# Minibinder variants against V-type proton ATPase subunit E

The target was V-type proton ATPase subunit E from Clostridium.

Target sequence: MSNLENLTSKIISDANEKATGIINDAKVKEKELIAKKKEEAEKLAKNIIEKANLEGKNLFDRAISKSELKVRNEKLVAKQQIIDKVFNESIKELNNMNSEDYLKYIRNNLKSIKLQGHEEIIVSENDKDKIGEEFIKELNRTIAKDVEKANIILSKNTRQMNGGFILAKSGIEFNYSYDALVNSLRYEIENEVAMMLFD

Starting binder sequence: SNGDDIINAILDIMMLIEAAALLIKGLIAMFTAFALGPDDGDDGDKNERKRRRIMRTYLKKMRKKFKKIKKKYAAMK

The predicted pose of the binder on its target:
Amino acid sequence: MSNLENLTSKIISDANEKATGIINDAKVKEKELIAKKKEEAEKLAKNIIEKANLEGKNLFDRAISKSELKVRNEKLVAKQQIIDKVFNESIKELNNMNSEDYLKYIRNNLKSIKLQGHEEIIVSENDKDKIGEEFIKELNRTIAKDVEKANIILSKNTRQMNGGFILAKSGIEFNYSYDALVNSLRYEIENEVAMMLFD
Amino acid sequence: SNGDDIINAILDIMMLIEAAALLIKGLIAMFTAFALGPDDGDDGDKNERKRRRIMRTYLKKMRKKFKKIKKKYAAMK
């Protein structure tokens, strides 16, 4: 009885240690991935800053030739153009992620969804070649296996989108494109950005 | 005078450009954390609270840095 309880406690403890190790490994990889993407974003931001400096100088030169009232209006227009460009550049940078990160995005989102079976992944023409038959096979073996009826397929038809994917079943589509991601958050973020810029 | 007005307009544009750089850097980092961060919870409420916490953290950092930028350019005028 005591020896069986000790064995059971060790089995549970070993399982908990493995689970902790898996979680810690995932946290390390998350921090590394975030740090790598942060570095890439810093490089992109530097290039955007250089371009924005040139555009700012050009806007200023034109504004100098105008009345004070027109300068104030042009500042408002320039602020909105900067906001639009920030969101568009964010979508472009997400769309430039490498194939490994792209497949991770698909996998992570499918993990959090309760798959019902026979879902279809729709991607852009540019992303189609990133998704091999082995990736779909692995998804069906790992994530869709728990659903039993899941037959996840890659759609033969592509769709015009800015990266990411669309998950379709029975005429219902869930949009996981990068423009949908950014746009879903834009209303809250844009208000905060406007408050920072305008005040 | 016209000279002071031109200098102040230049400083306003420089502040906007520096603010835009801050926003681009902060937003890209935040969106990357949403897109590629681990999402291993089965509970949608926990994931939504994590996303809101990430958003608040990045927005708070950006607000602090933006206030410093505004103070810097106000001192130049």

All structures and binding effects described here were predicted by computation, and none was measured in a laboratory.

## 1. Candidate I10V

I10V left predicted affinity essentially unchanged, so the starting design remained the baseline. Neither side chain held a lasting target contact from this position in the binder's first helix. Binder M55 picked up a contact with target I189, to no evident benefit.

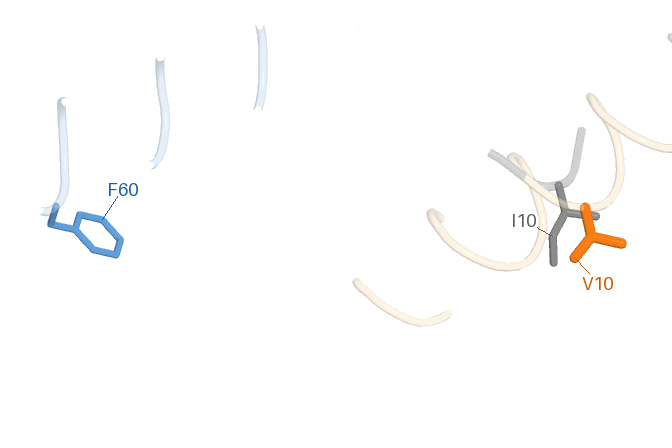
I10V is shown with target F60, with the old side chain in gray, the new one in orange and the target residue in blue. Here and below, any dashes link polar atoms that lie close in one sampled model; the text follows the consensus of the predictions, so the two can differ.

## 2. Candidate G37Q

The predicted effect of G37Q was neutral, and the edit was not kept. Glutamine in the binder's loop only grazed target N108, as glycine had. A new contact between binder D39 and target S112 made no apparent difference.

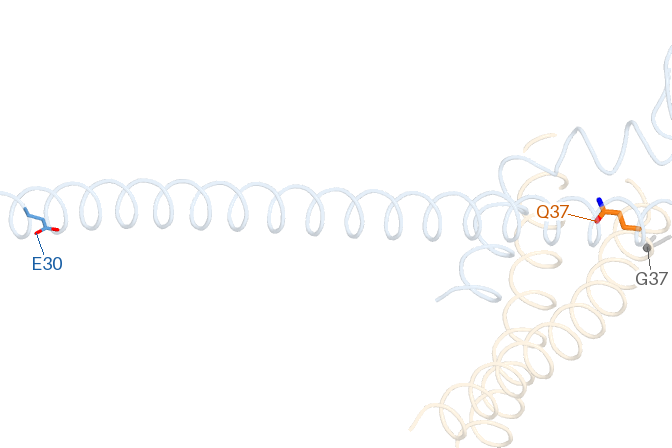
G37Q is shown with target E30.

## 3. Candidate L27F+L36Y+R63G

L27F+L36Y+R63G was expected neither to help nor to hurt, and the baseline stood. In the first helix, binder residue 27 traded target F87 for V86, I189 and V193, while residue 36 kept target D101 and exchanged Y105 for M97. In the second helix, R63G removed a salt bridge to target E192 and most of the contact with M196. Gains and losses may have cancelled, but the edits were not tested separately.

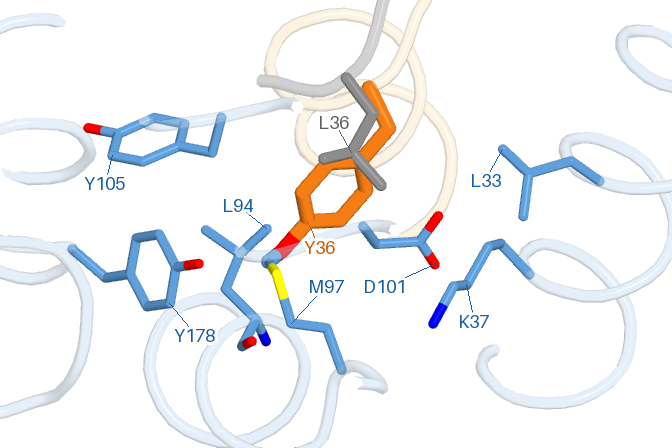
L36Y is shown with target residues including M97, D101 and Y105.

## 4. Candidate I6W+I10F+L36N

Predicted affinity decreased with I6W+I10F+L36N, which was set aside. The candidate could not be placed reliably on the target, so only the old contacts offered a clue. Binder I6 and I10 had no stable partners, whereas L36 lay against target D101 and Y105. Polar asparagine may have weakened that packing, though the two new aromatics could also have been responsible.

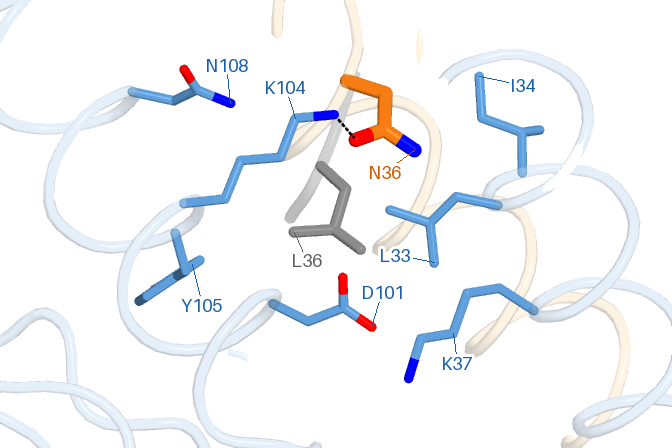
L36N is shown with target residues including D101, K104, Y105 and N108.

## 5. Candidate I6K

I6K made no appreciable difference to predicted affinity and was not carried forward. Neither isoleucine nor lysine engaged the target consistently, which probably explains why a charge was tolerated this early in the binder's first helix.

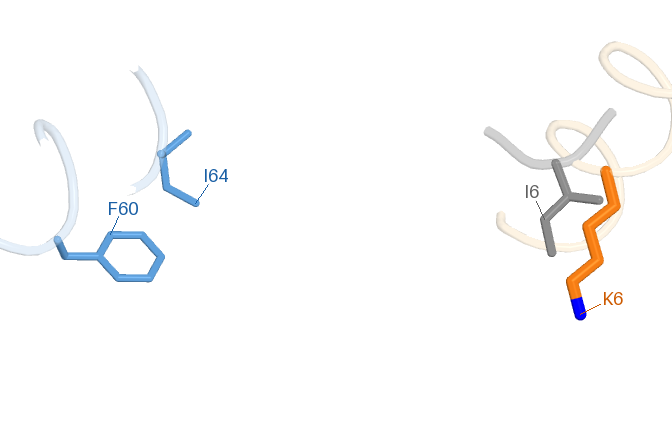
I6K is shown with target F60 and I64.

## 6. Candidate I6M+T32E+L59H

I6M+T32E+L59H was expected to hurt, and the baseline was retained. Before the edits, binder T32 brushed target L94, L59 in the second helix rested on target E192, and I6 had no regular partner. Placing glutamate beside a hydrophobic leucine could have been costly, as could losing the packing at binder position 59. With no trustworthy model of the new complex, the cause stayed unresolved.

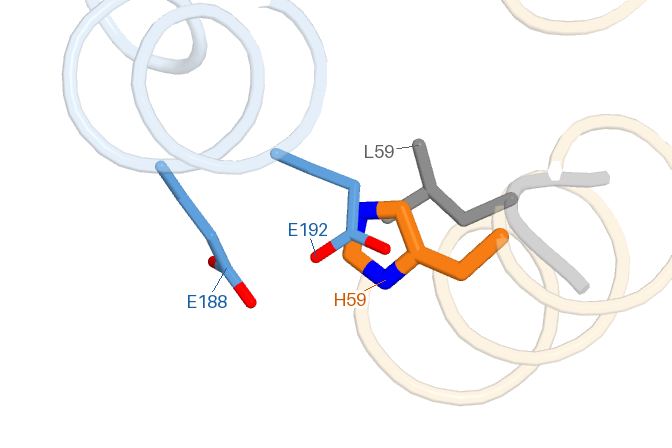
L59H is shown with target E188 and E192, with the candidate superimposed on the baseline's pose.

## 7. Candidate I10L

With I10L, predicted affinity held steady, and the binder kept its isoleucine. Leucine, like valine before it, found no lasting target contact, suggesting that the exact shape of an aliphatic side chain mattered little here.

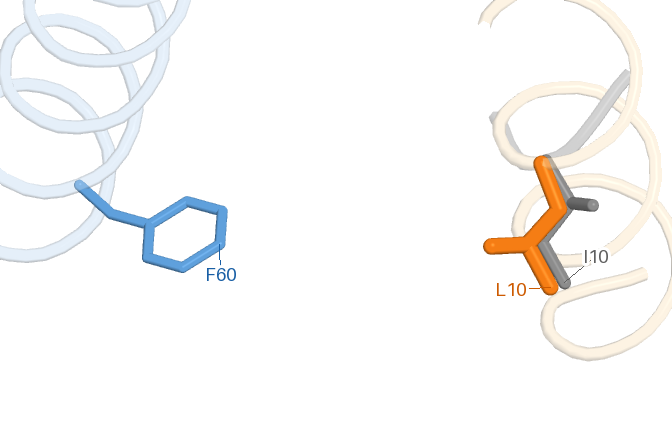
I10L is shown with target F60.

## 8. Candidate A19F

A19F had a neutral predicted effect and was not adopted. Alanine in the binder's first helix scarcely reached target L197, while phenylalanine packed against it. The hydrophobic pairing was chemically reasonable, but the extra contact brought no evident advantage.

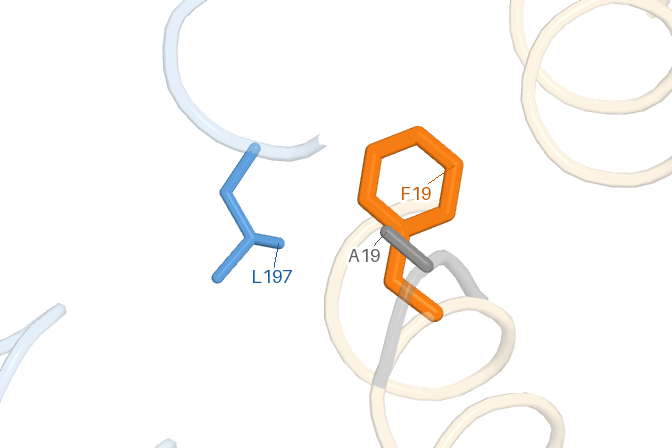
A19F is shown with target L197.

## 9. Candidate F66A

F66A increased predicted affinity greatly and became the baseline. Phenylalanine in the binder's second helix had pressed against target M196 and L197, whereas alanine only skimmed M196. Meanwhile binder K70, one turn along, gained hydrogen bonds to the backbone of target M195 and M196. A plausible reading is that the bulky ring had kept the end of the target's last helix from settling against the binder.

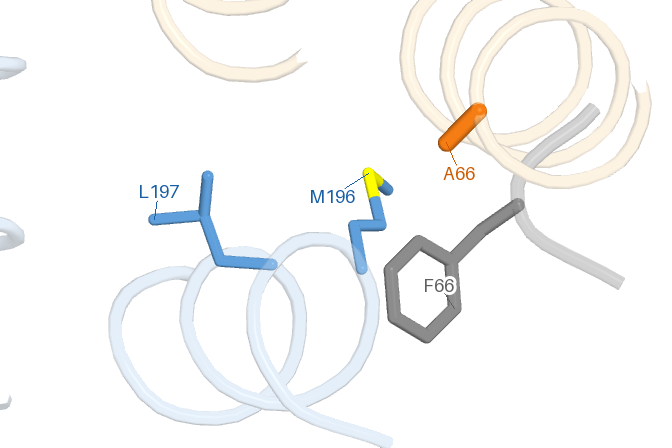
F66A is shown with target M196 and L197.

## 10. Candidate I28T

The predicted effect of I28T was positive, and it joined F66A in the baseline. Isoleucine in the first helix had contacted target S90 and E93, and threonine retained only E93. Elsewhere, binder R51 formed a salt bridge with target E188. A smaller, hydroxyl-bearing side chain may have suited this polar patch better, or allowed a shift that favored the salt bridge.

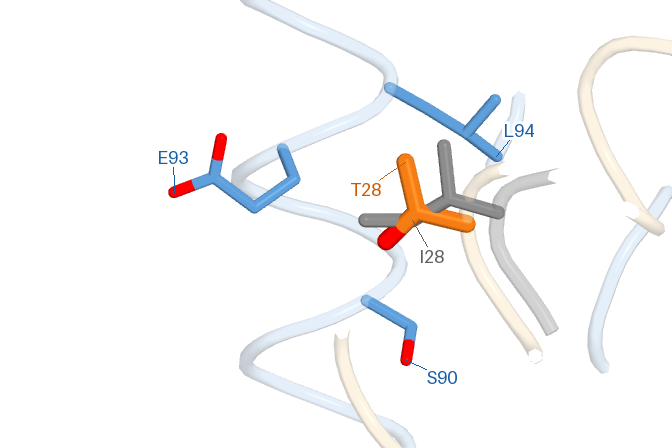
I28T is shown with target S90, E93 and L94.

## 11. Candidate A19L

Predicted affinity stayed about level with A19L, so the baseline did not change. Leucine turned alanine's glancing touch on target L197 into proper packing. As with phenylalanine, filling this space seemed insufficient by itself.

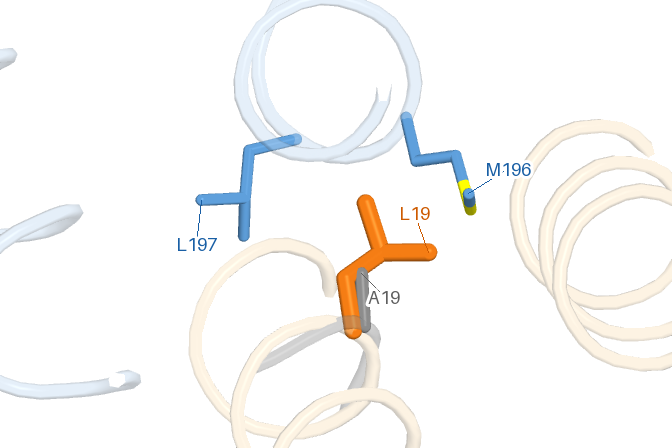
A19L is shown with target M196 and L197.

## 12. Candidate A19L+F34I+G41P

A19L+F34I+G41P was expected to help, and all three edits entered the baseline. Binder L19 again met target L197, and I34 in the first helix preserved the contact that phenylalanine had made with target L185. In the loop, P41 lay against target S112, where glycine had no steady partner. Proline also restricts the backbone and may have steadied the loop. Since A19L alone was neutral, the gain probably involved F34I, G41P or the combination.

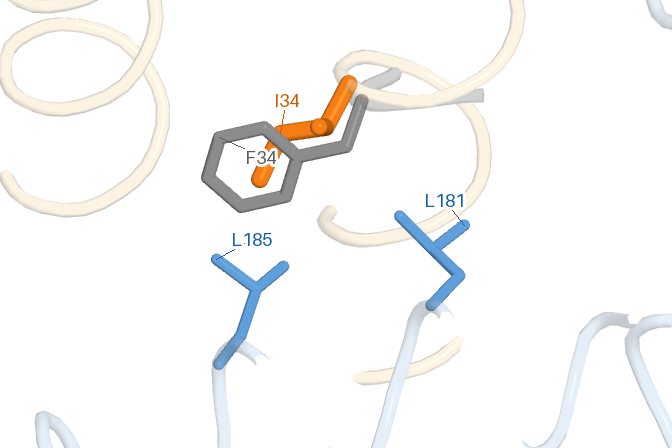
F34I is shown with target L181 and L185.

## 13. Candidate F31D+L36E+A66R

Predicted affinity decreased sharply with F31D+L36E+A66R, and the edits were dropped. Binder F31 in the first helix had nestled among target F87, S90, L94, V182, L185 and I189, but aspartate kept only L94. Binder L36 had packed against target M97, D101, K104 and Y105, with a backbone hydrogen bond to N108, whereas glutamate merely grazed K104 and N108.

Binder R66 hydrogen-bonded to the backbone of target M196 and D199, but K70 lost its bonds to target M195 and M196. Putting carboxylates in place of well-packed hydrophobic groups was a likely cost, although no single edit could be blamed.

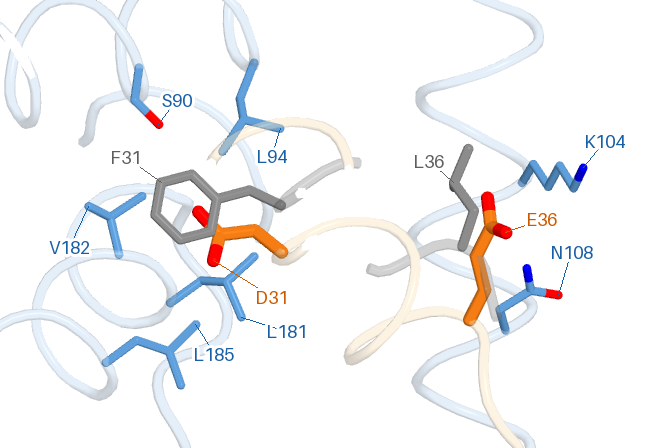
F31D+L36E is shown with target residues including L94, K104, N108, V182 and L185.

## 14. Candidate K70Y

K70Y was predicted to be neutral, and lysine stayed. From the binder's second helix, lysine had hydrogen-bonded to the backbone of target M195, M196 and D199. Tyrosine bonded to that of M196, L197 and D199 while packing on M196 and D199. Reaching the backbone with a hydrogen-bonding group therefore seemed to matter more than positive charge.

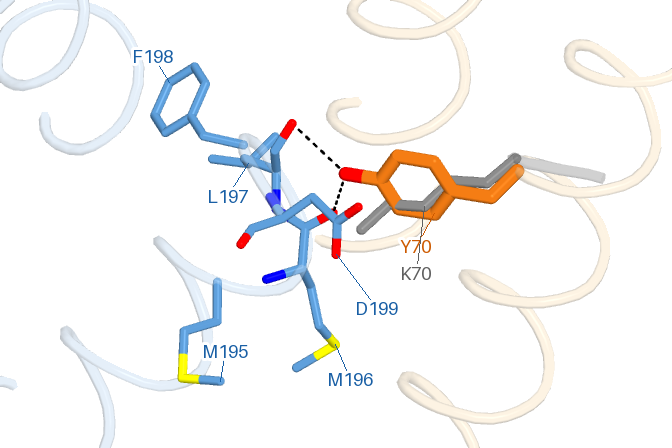
K70Y is shown with target M195 through D199.

## 15. Candidate L16R+I24L+A66G

The predicted effect of L16R+I24L+A66G was negative, leaving the baseline in place. In the first helix, R16 kept leucine's contact with target F198 but replaced packing on L197 with a hydrogen bond to its backbone. Binder residue 24 kept target E89 and swapped V86 for S90. G66 gave up the contact that alanine made with target M196 in the baseline, and binder L27 lost target F87. This scattered loss of hydrophobic packing may explain the decrease.

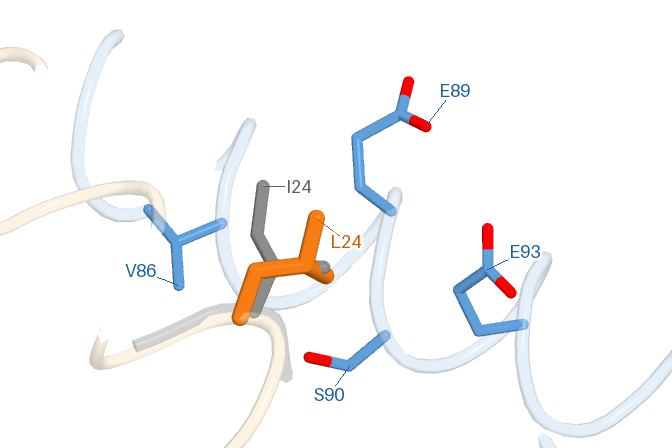
I24L is shown with target V86, E89, S90 and E93.

## 16. Candidate L16W+L23Y+M62V

L16W+L23Y+M62V was expected to hurt substantially and was not kept. Binder W16 retained target F198, reached K79 and I82, and traded packing on L197 for a hydrogen bond to its backbone. Binder residue 23, also in the first helix, kept target M196 but exchanged L197 for V193. In the second helix, the shorter V62 lost methionine's contact with target M196, and binder A66 lost that partner too. The edits together probably disrupted the fit around target M196 and L197.

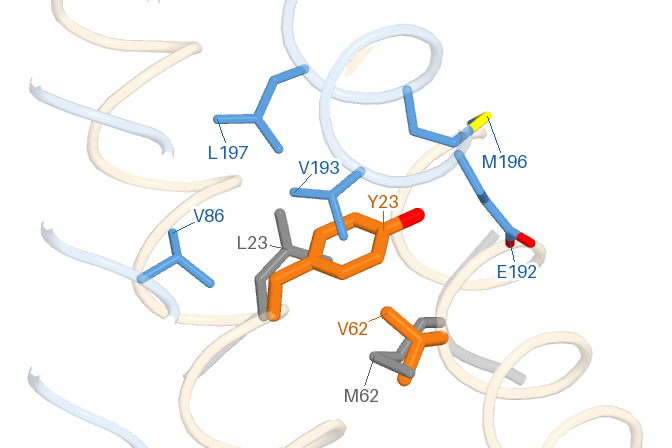
L23Y+M62V is shown with target residues including V193, M196 and L197.

## The best design and what the target favors

The best design was candidate 12, which carried A19L+I28T+F34I+G41P+F66A. Its predicted affinity was far above that of the start, and its interface was modelled with confidence.

Final binder sequence: SNGDDIINAILDIMMLIELAALLIKGLTAMFTAIALGPDDPDDGDKNERKRRRIMRTYLKKMRKKAKKIKKKYAAMK

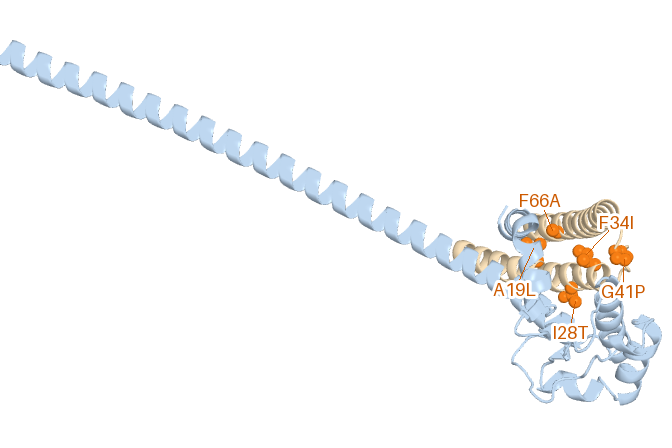
The final complex is shown with the target in pale blue, the binder in pale orange and the side chains that differ from the start as orange spheres.

The predictions favored a largely hydrophobic face on the binder's first helix. F31 sat centrally among target F87, L94, V182, L185 and I189, flanked by binder I24, L27, I34 and L36. Threonine was preferred to isoleucine at position 28, beside target E93, and the loop's P41 met target S112. Binder R51 and R63 paired with target E188 and E192, although R63 was lost without net cost in one combination.

Around target M196, L197 and F198, the favored arrangement was leucine at binder positions 16 and 23, methionine at 62, a small alanine at 66 and a long hydrogen-bond donor, lysine or tyrosine, at 70. Single edits at binder positions 6, 10 and 19 mattered little.

The clearest thing to avoid was phenylalanine's bulk at position 66. On the less direct evidence of combined edits, the predictions also disfavored acidic side chains at 31 and 36, and changes that stripped nonpolar packing from target M196 and L197, even when they added hydrogen bonds.